Engineer: The target is a non-specific lipid-transfer protein from Linum.

Target sequence: MISQSATRSDAAVVGCNDVRSKAGPCLSYAEGKGDQNTVPPACCDGMRNISAEAKTVEDKKGVCNCLRQVFQMFKKGLVDSWLQQIPGRCGVDVPFKLSIDADCDRFDIETPLV

Starting minibinder: SDEQFENLIALVIRMLDKLAEEVKGGSDDDKAIFRRAVKIYEEIKKNPDSDDKEQKFDEVFKIMPQLKQLLDEKQ

Predicted starting complex, target first:
């Protein structure tokens, strides 16, 4: 095993490919080109599944890091305000900020994510 | 699952399309990395039931952002 396990527990999380597969459908909306009021159902379903899977602070940090990698790849084409609206528009309580530049090292479980 | 696989493939395609445009201005080494990513994608598509497809996804999702960074540094 490579020693990357010492980088907190992001390696113990829901796997990054699982996260990628669930968040990928959000990219078409996050580009800001369509109807702002209509988040793709696959995006909302993915966010709902990720929220249900990320139970610990370590899970949440791992998910955050996986998502940041995906969004950074497309950052020049993404509209961060649309990305941030996804949890609210989907009616999903996502326990982390959905953003291109999310701070994955600062997770307060006691602080509601809105 | 079949849905997970399709979503990952769609994401890989989207990343490759982004890189394909940008790599045109890259070095021969940059283009070789891009061809490596394409080859991994093709291997995944050819053998979707392969025991190592997860590792291939991990590899392609590692090298594509690395290539992006190299191309961005040449701006």
């Amino acid at each position: 095993m490579i020693s990357q396990s010492a980088t907190r527990s992001d390696a113990a999380v829901v796997g990054c490919n699982d996260v990628r597969s669930k968040a990928g459908p959000c990219l078409s909306y996050a580009e800001g080109k369509g109807d702002q009021n209509t988040v793709p159902p696959a995006c909302c379903d993915g966010m709902r599944n990720i929220s249900a899977e990320a139970k610990t602070v370590e899970d949440k940090k791992g998910v955050c890091n996986c998502l940041r990698q995906v969004f950074q790849m497309f950052k020049k084409g993404l509209v961060d305000s649309w990305l941030q609206q996804i949890p609210g528009r989907c009616g999903v309580d996502v326990p982390f900020k959905l953003s291109i530049d999310a701070d994955c090292d600062r997770f307060d479980i006691e602080t509601p994510l809105v | 699952s079949d849905e997970q696989f399709e979503n990952l493939i769609a994401l890989v395609i989207r990343m490759l399309d982004k890189l394909a445009e940008e790599v045109k201005g890259g070095s021969d080494d940059d283009k070789a990395i891009f061809r490596r990513a394409v080859k991994i994608y093709e291997e995944i598509k050819k053998n979707p039931d392969s025991d190592d497809k997860e590792q291939k996804f991990d590899e392609v999702f590692k090298i594509m952002p690395q290539l992006k960074q190299l191309l961005d540094e040449k701006q």

Analyst: All structures here are computed, and every effect on binding is a prediction rather than a measurement.

Engineer: What comes of changing the binder's glutamine 4 to alanine, in helix 1?

Analyst: The replacement is predicted to be beneficial. Gln4 rests against target Ser21, which Ala4 only grazes. The long polar side chain seems dispensable, though reduced contact doesn't explain the gain. This variant becomes the parent sequence, the basis for further replacements and comparisons.

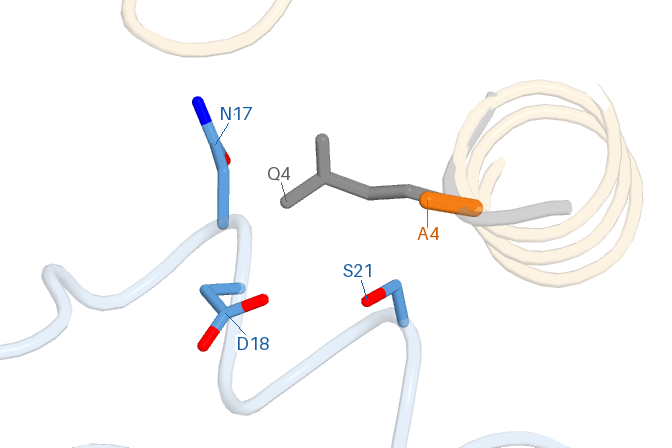
Glutamine 4 to alanine, with the old side chain gray, the new one orange, and target Asn17, Asp18 and Ser21 blue. Only one of the repeated predictions is pictured each time, with dashes for its possible hydrogen bonds; the text goes by what most predictions agree on, which may be fewer bonds.

Engineer: And asparagine 7 to leucine, a turn along?

Analyst: Predicted binding is far weaker, so Asn7 stays. It lies against target Ser21 and hydrogen-bonds to its backbone, which leucine's side chain cannot do. That loss is a plausible cause, but the variant cannot be placed reliably on the target.

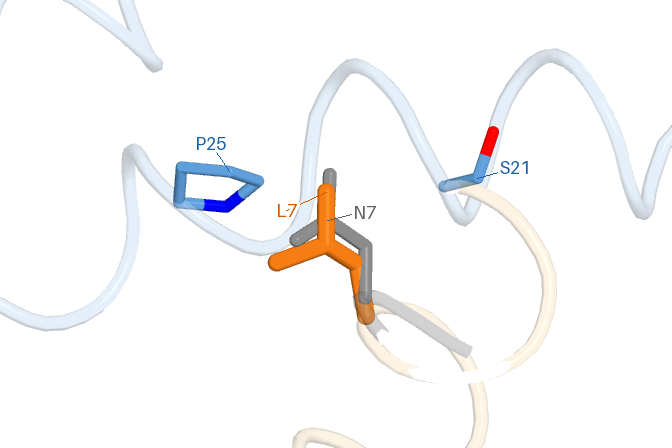
Asparagine 7 to leucine, overlaid on the parent's pose beside target Ser21 and Pro25.

Engineer: What about leucine 11 to methionine, also in helix 1?

Analyst: It is predicted to be deleterious and is dropped. Leu11 nestles against target Arg20, Val70 and Phe74. Met11 trades Arg20 for Leu27, and binder Glu54 loses its hydrogen bond to target Asn17. Compact, branched leucine may fit this patch better.

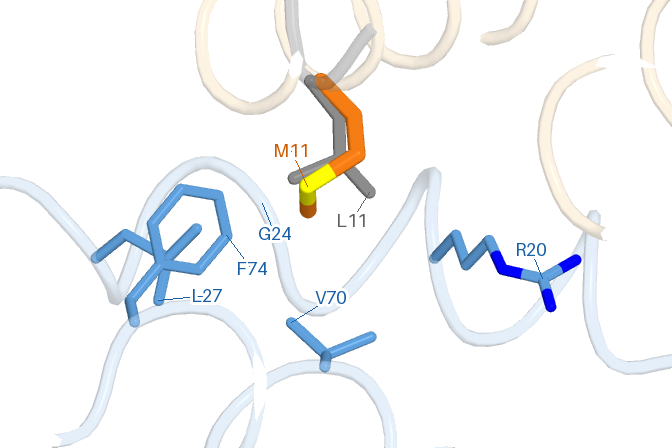
Leucine 11 to methionine, among target Arg20, Leu27, Val70 and Phe74.

Engineer: In helix 3, how does proline 65 to asparagine fare?

Analyst: Predicted binding is stronger, and Asn65 joins the parent sequence. Pro65 sits against target Gln69 and Met73, whereas Asn65 only brushes those and Arg20. Proline lacks a backbone amide hydrogen, so the benefit might come from a more regular helix.

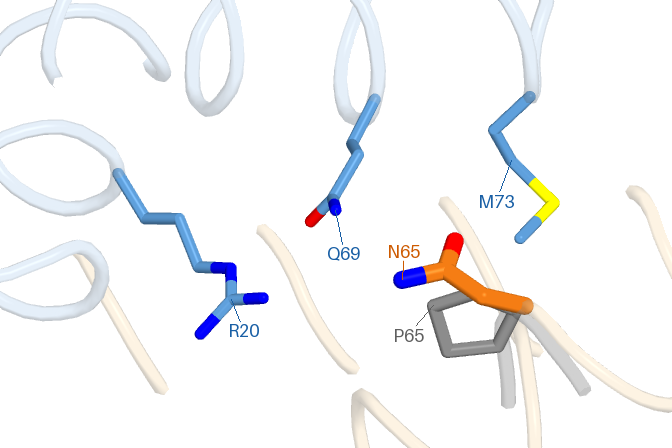
Proline 65 to asparagine, near target Arg20, Gln69 and Met73.

Engineer: Suppose helix 1 takes both leucine 11 to phenylalanine and leucine 19 to valine?

Analyst: Together they weaken predicted binding, and neither is kept. Phe11 retains leucine's partners and adds target Leu27, but the shorter Val19 hardly reaches target Met73, where Leu19 packs. Binder Met15 also loses target Phe74, and binder Asp72 its salt bridge to target Lys75. Either replacement could be responsible.

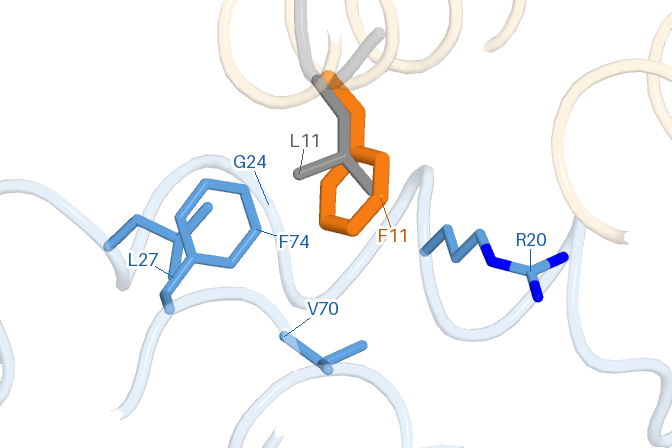
Leucine 11 to phenylalanine, among target Arg20, Leu27, Val70 and Phe74.

Engineer: What does isoleucine 13 to glutamine do in that helix?

Analyst: It is predicted to be neutral. Neither side chain has a lasting contact with the target, and the parent sequence keeps Ile13.

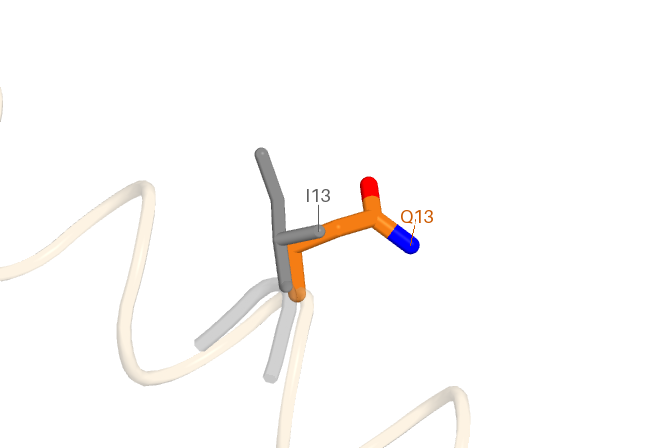
Isoleucine 13 to glutamine, with no target residue close enough to draw.

Engineer: And leucine 8 to glycine?

Analyst: This variant has far weaker predicted binding and is set aside. From helix 1, Leu8 covers target Asn17, Arg20 and Ser21, while glycine just skims Ser21. Binder Asp72 also loses its bridge to target Lys75. Glycine probably leaves a gap and may loosen the helix.

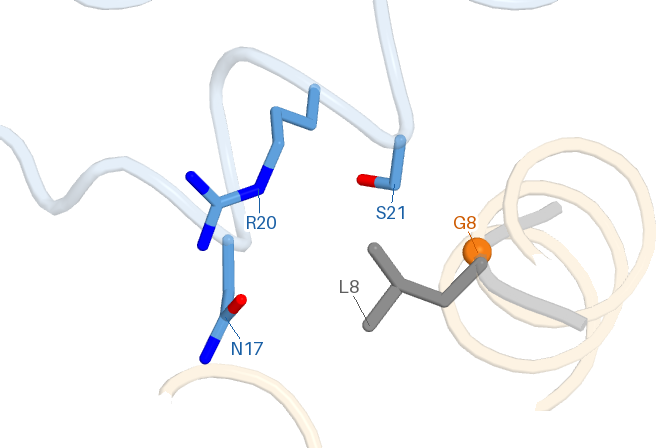
Leucine 8 to glycine, opposite target Asn17, Arg20 and Ser21.

Engineer: How about arginine 14 to tyrosine in helix 1, with phenylalanine 57 to serine in helix 3?

Analyst: The pair is predicted to be strongly deleterious, so both are discarded. Tyr14 preserves packing against target Leu27 and Phe74, but makes a hydrogen bond to target Glu31 where Arg14 makes a salt bridge. Binder position 57 grazes target Asn17 either way. Binder Asp58 switches from target Asn17 to Arg20, and the Asp72 bridge disappears. Losing the charge pair with Glu31 may matter, as may removing an aromatic ring that could support the binder's fold.

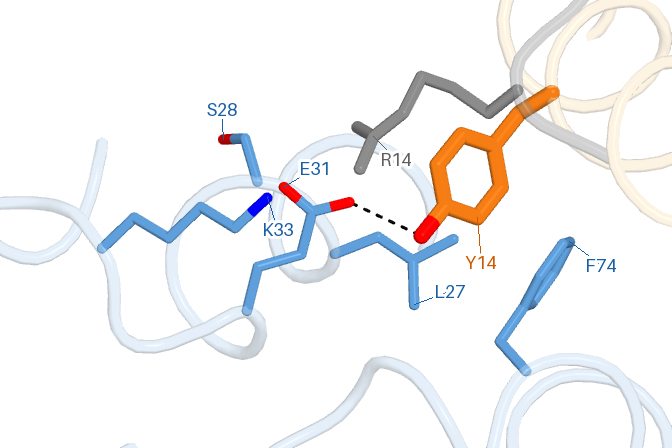
Arginine 14 to tyrosine, near target Leu27, Glu31, Lys33 and Phe74.

Engineer: What of valine 12 to alanine with lysine 18 to valine, both in helix 1?

Analyst: Predicted binding is stronger, and both enter the parent sequence. Position 12 has no steady target contact before or after. Lys18 only brushes target Met73, Phe74 and Lys76, whereas Val18 settles against Phe74. A nonpolar side chain plausibly suits that ring, though neither replacement can be credited alone.

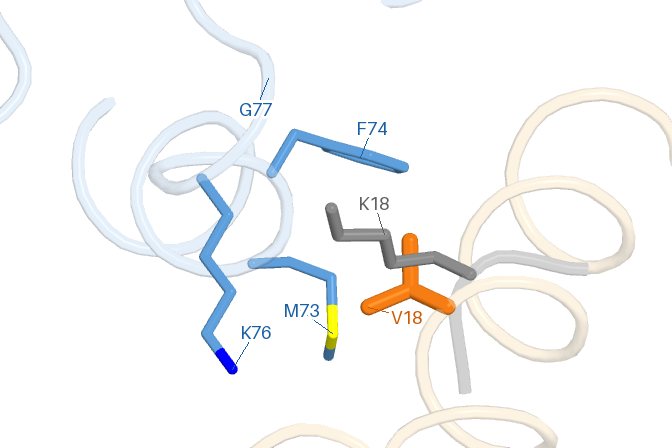
Lysine 18 to valine, beside target Met73, Phe74 and Lys76.

Engineer: And alanine 4 to glutamate, together with valine 18 to lysine?

Analyst: That combination is predicted to be deleterious, so Ala4 and Val18 remain. Glu4 packs against target Ser21 but brings its negative charge near target Asp18. Lys18 gives up the close fit with target Phe74, and binder Asp58 again swaps target Asn17 for Arg20. Repulsion and lost packing could both contribute.

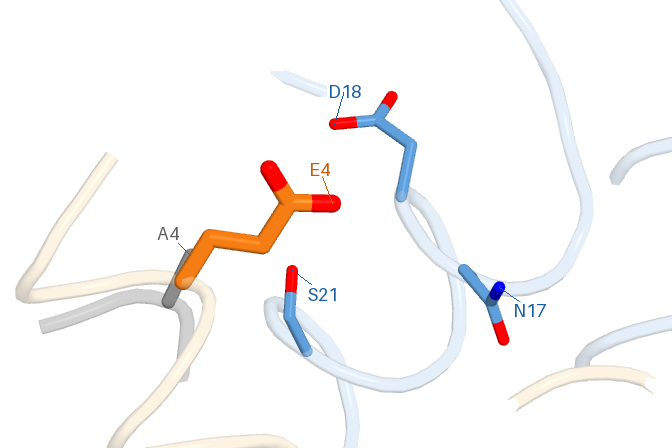
Alanine 4 to glutamate, near target Asn17, Asp18 and Ser21.

Engineer: What happens with methionine 15 to alanine, in helix 1?

Analyst: Predicted binding is about the same, and Met15 stays. Alanine still meets target Met73 and Phe74, suggesting that this position is close enough to manage without a long side chain.

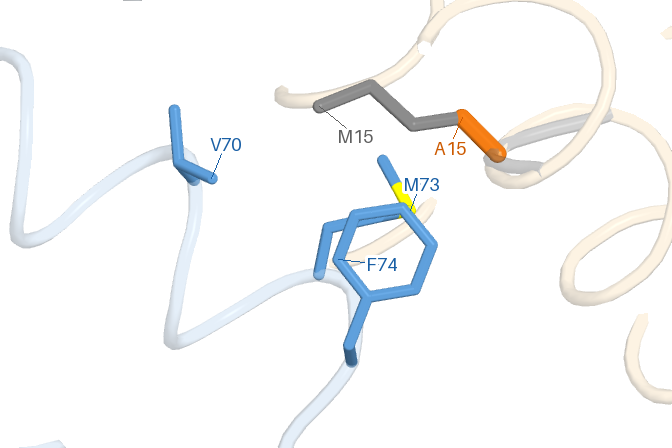
Methionine 15 to alanine, facing target Val70, Met73 and Phe74.

Engineer: And valine 60 to leucine, in helix 3?

Analyst: The prediction is neutral, so Val60 is retained. Neither residue engages the target consistently, and the extra bulk appears tolerated.

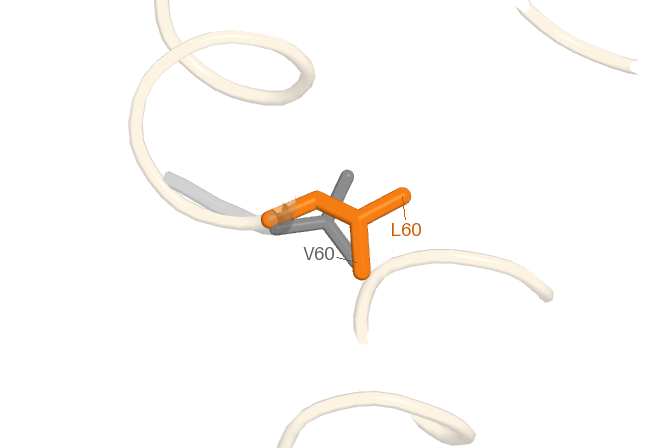
Valine 60 to leucine, with no target residue near enough to show.

Engineer: How does the binder's glutamine 69 to arginine fare in the same helix?

Analyst: Predicted binding hardly shifts, and the parent sequence stands. Neither side chain holds a target contact. Binder Lys68 comes near the like-charged target Lys76, apparently at little cost.

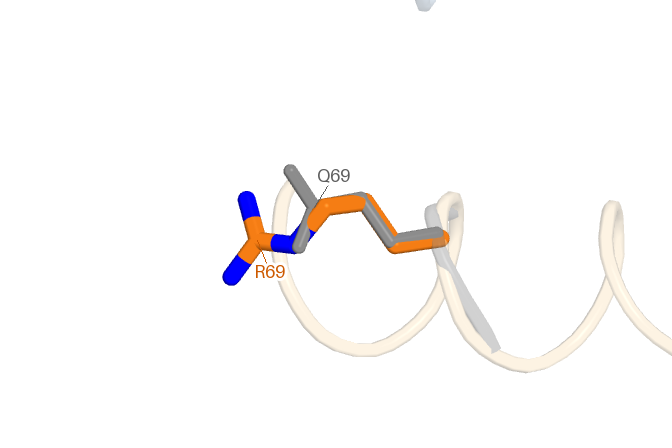
Binder glutamine 69 to arginine, with no target residue in drawing range.

Engineer: In helix 2, what about lysine 46 to alanine?

Analyst: It is predicted to be neutral and is not adopted. With or without the charge, this position makes no persistent target contact.

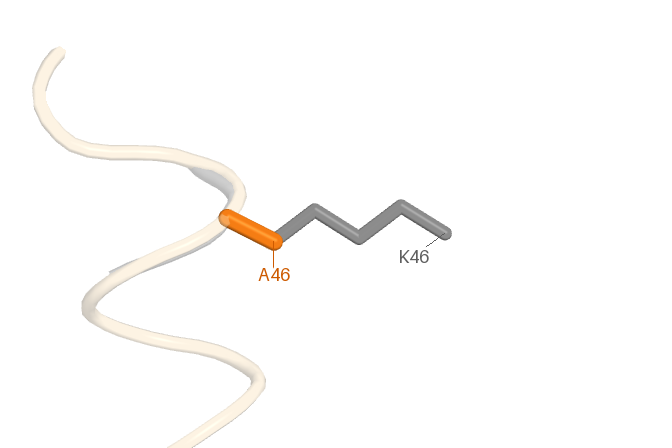
Lysine 46 to alanine, with the target too distant to draw.

Engineer: And isoleucine 40 to valine, also in helix 2?

Analyst: Predicted binding is essentially unchanged, so Ile40 stays. The replacement trims one carbon from a side chain that has no steady target partner in either form.

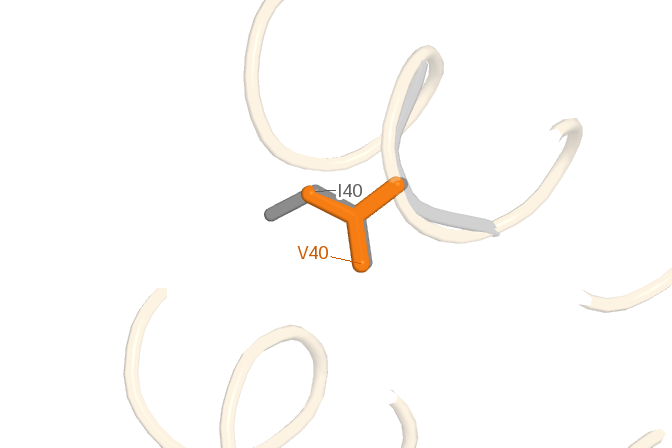
Isoleucine 40 to valine, with no target residue close enough to appear.

Engineer: What follows from methionine 64 to lysine, in helix 3?

Analyst: Weaker predicted binding, so Met64 remains. Both residues only graze target Met73, and the contacts don't explain the drop. A charge may be unwelcome beside that nonpolar side chain.

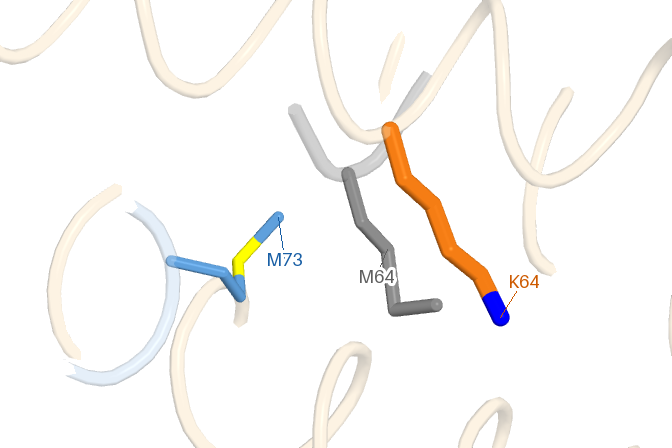
Methionine 64 to lysine, beside target Met73.

Engineer: And aspartate 58 to glutamate, in that helix?

Analyst: This replacement is predicted to be neutral and is not carried forward. Asp58 hydrogen-bonds to target Asn17, which the longer Glu58 only brushes. Binder Val18 gains packing against target Met73, which might offset the loss.

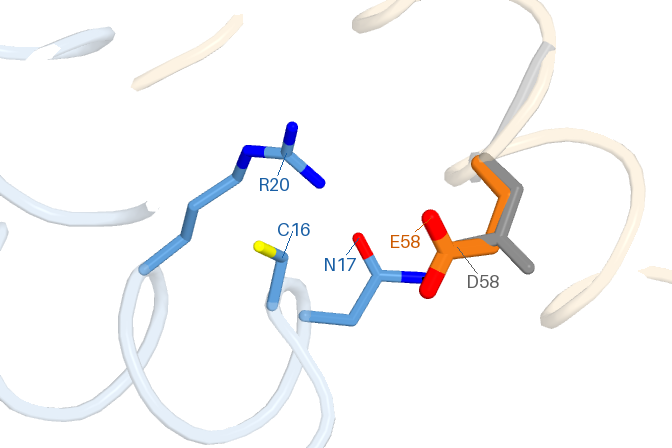
Aspartate 58 to glutamate, near target Cys16, Asn17 and Arg20.

Engineer: Which design is best overall?

Analyst: The one combining glutamine 4 to alanine, valine 12 to alanine, lysine 18 to valine and proline 65 to asparagine. Its predicted binding is far stronger than the starting design's, and its interface is modelled with confidence.

Final sequence: SDEAFENLIALAIRMLDVLAEEVKGGSDDDKAIFRRAVKIYEEIKKNPDSDDKEQKFDEVFKIMNQLKQLLDEKQ

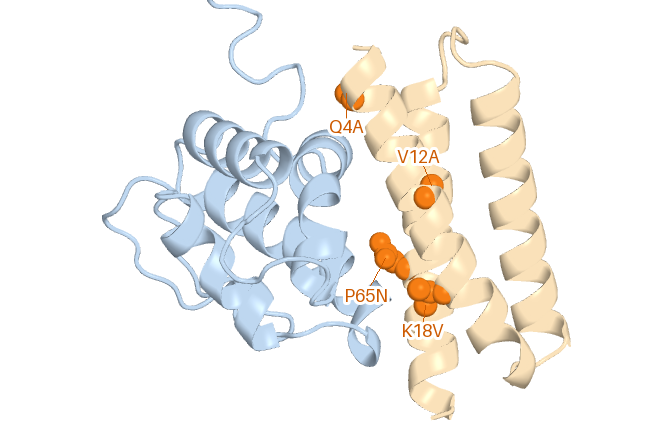
The final complex, with the target pale blue, the binder pale orange and side chains that differ from the start as orange spheres.

Engineer: What does this target want from a binder?

Analyst: The predictions favor a largely nonpolar face on helix 1, with polar anchors. Binder Asn7 supplies an amide for the backbone of target Ser21, and Arg14 a positive charge for target Glu31. Between them, leucines suit position 8, over target Asn17, Arg20 and Ser21, and position 11, against target Arg20, Val70 and Phe74. Binder Met15, Val18 and Leu19 cover the target's Met73 and Phe74 patch, with alanine sufficient at 15. Alanine is also favored at 4. The evidence for 14, 18 and 19 comes from paired replacements, so it is less certain.

Helix 3 adds hydrogen bonds in the final model, from Glu54 and Asp58 to target Asn17 and from Asn65 to target Gln69. Its Phe61 and Lys68 lie against target Arg20 and Met73, respectively. Binder Glu22 pairs with target Lys76, and binder Asp72 with target Lys75.

The predictions argue against leucine at 7, glycine at 8, methionine at 11, lysine at 64, proline at 65 and, more tentatively, a negative charge at 4. The replacements at 13, 40, 46, 60 and 69, away from the contact surface, offer no predicted gain.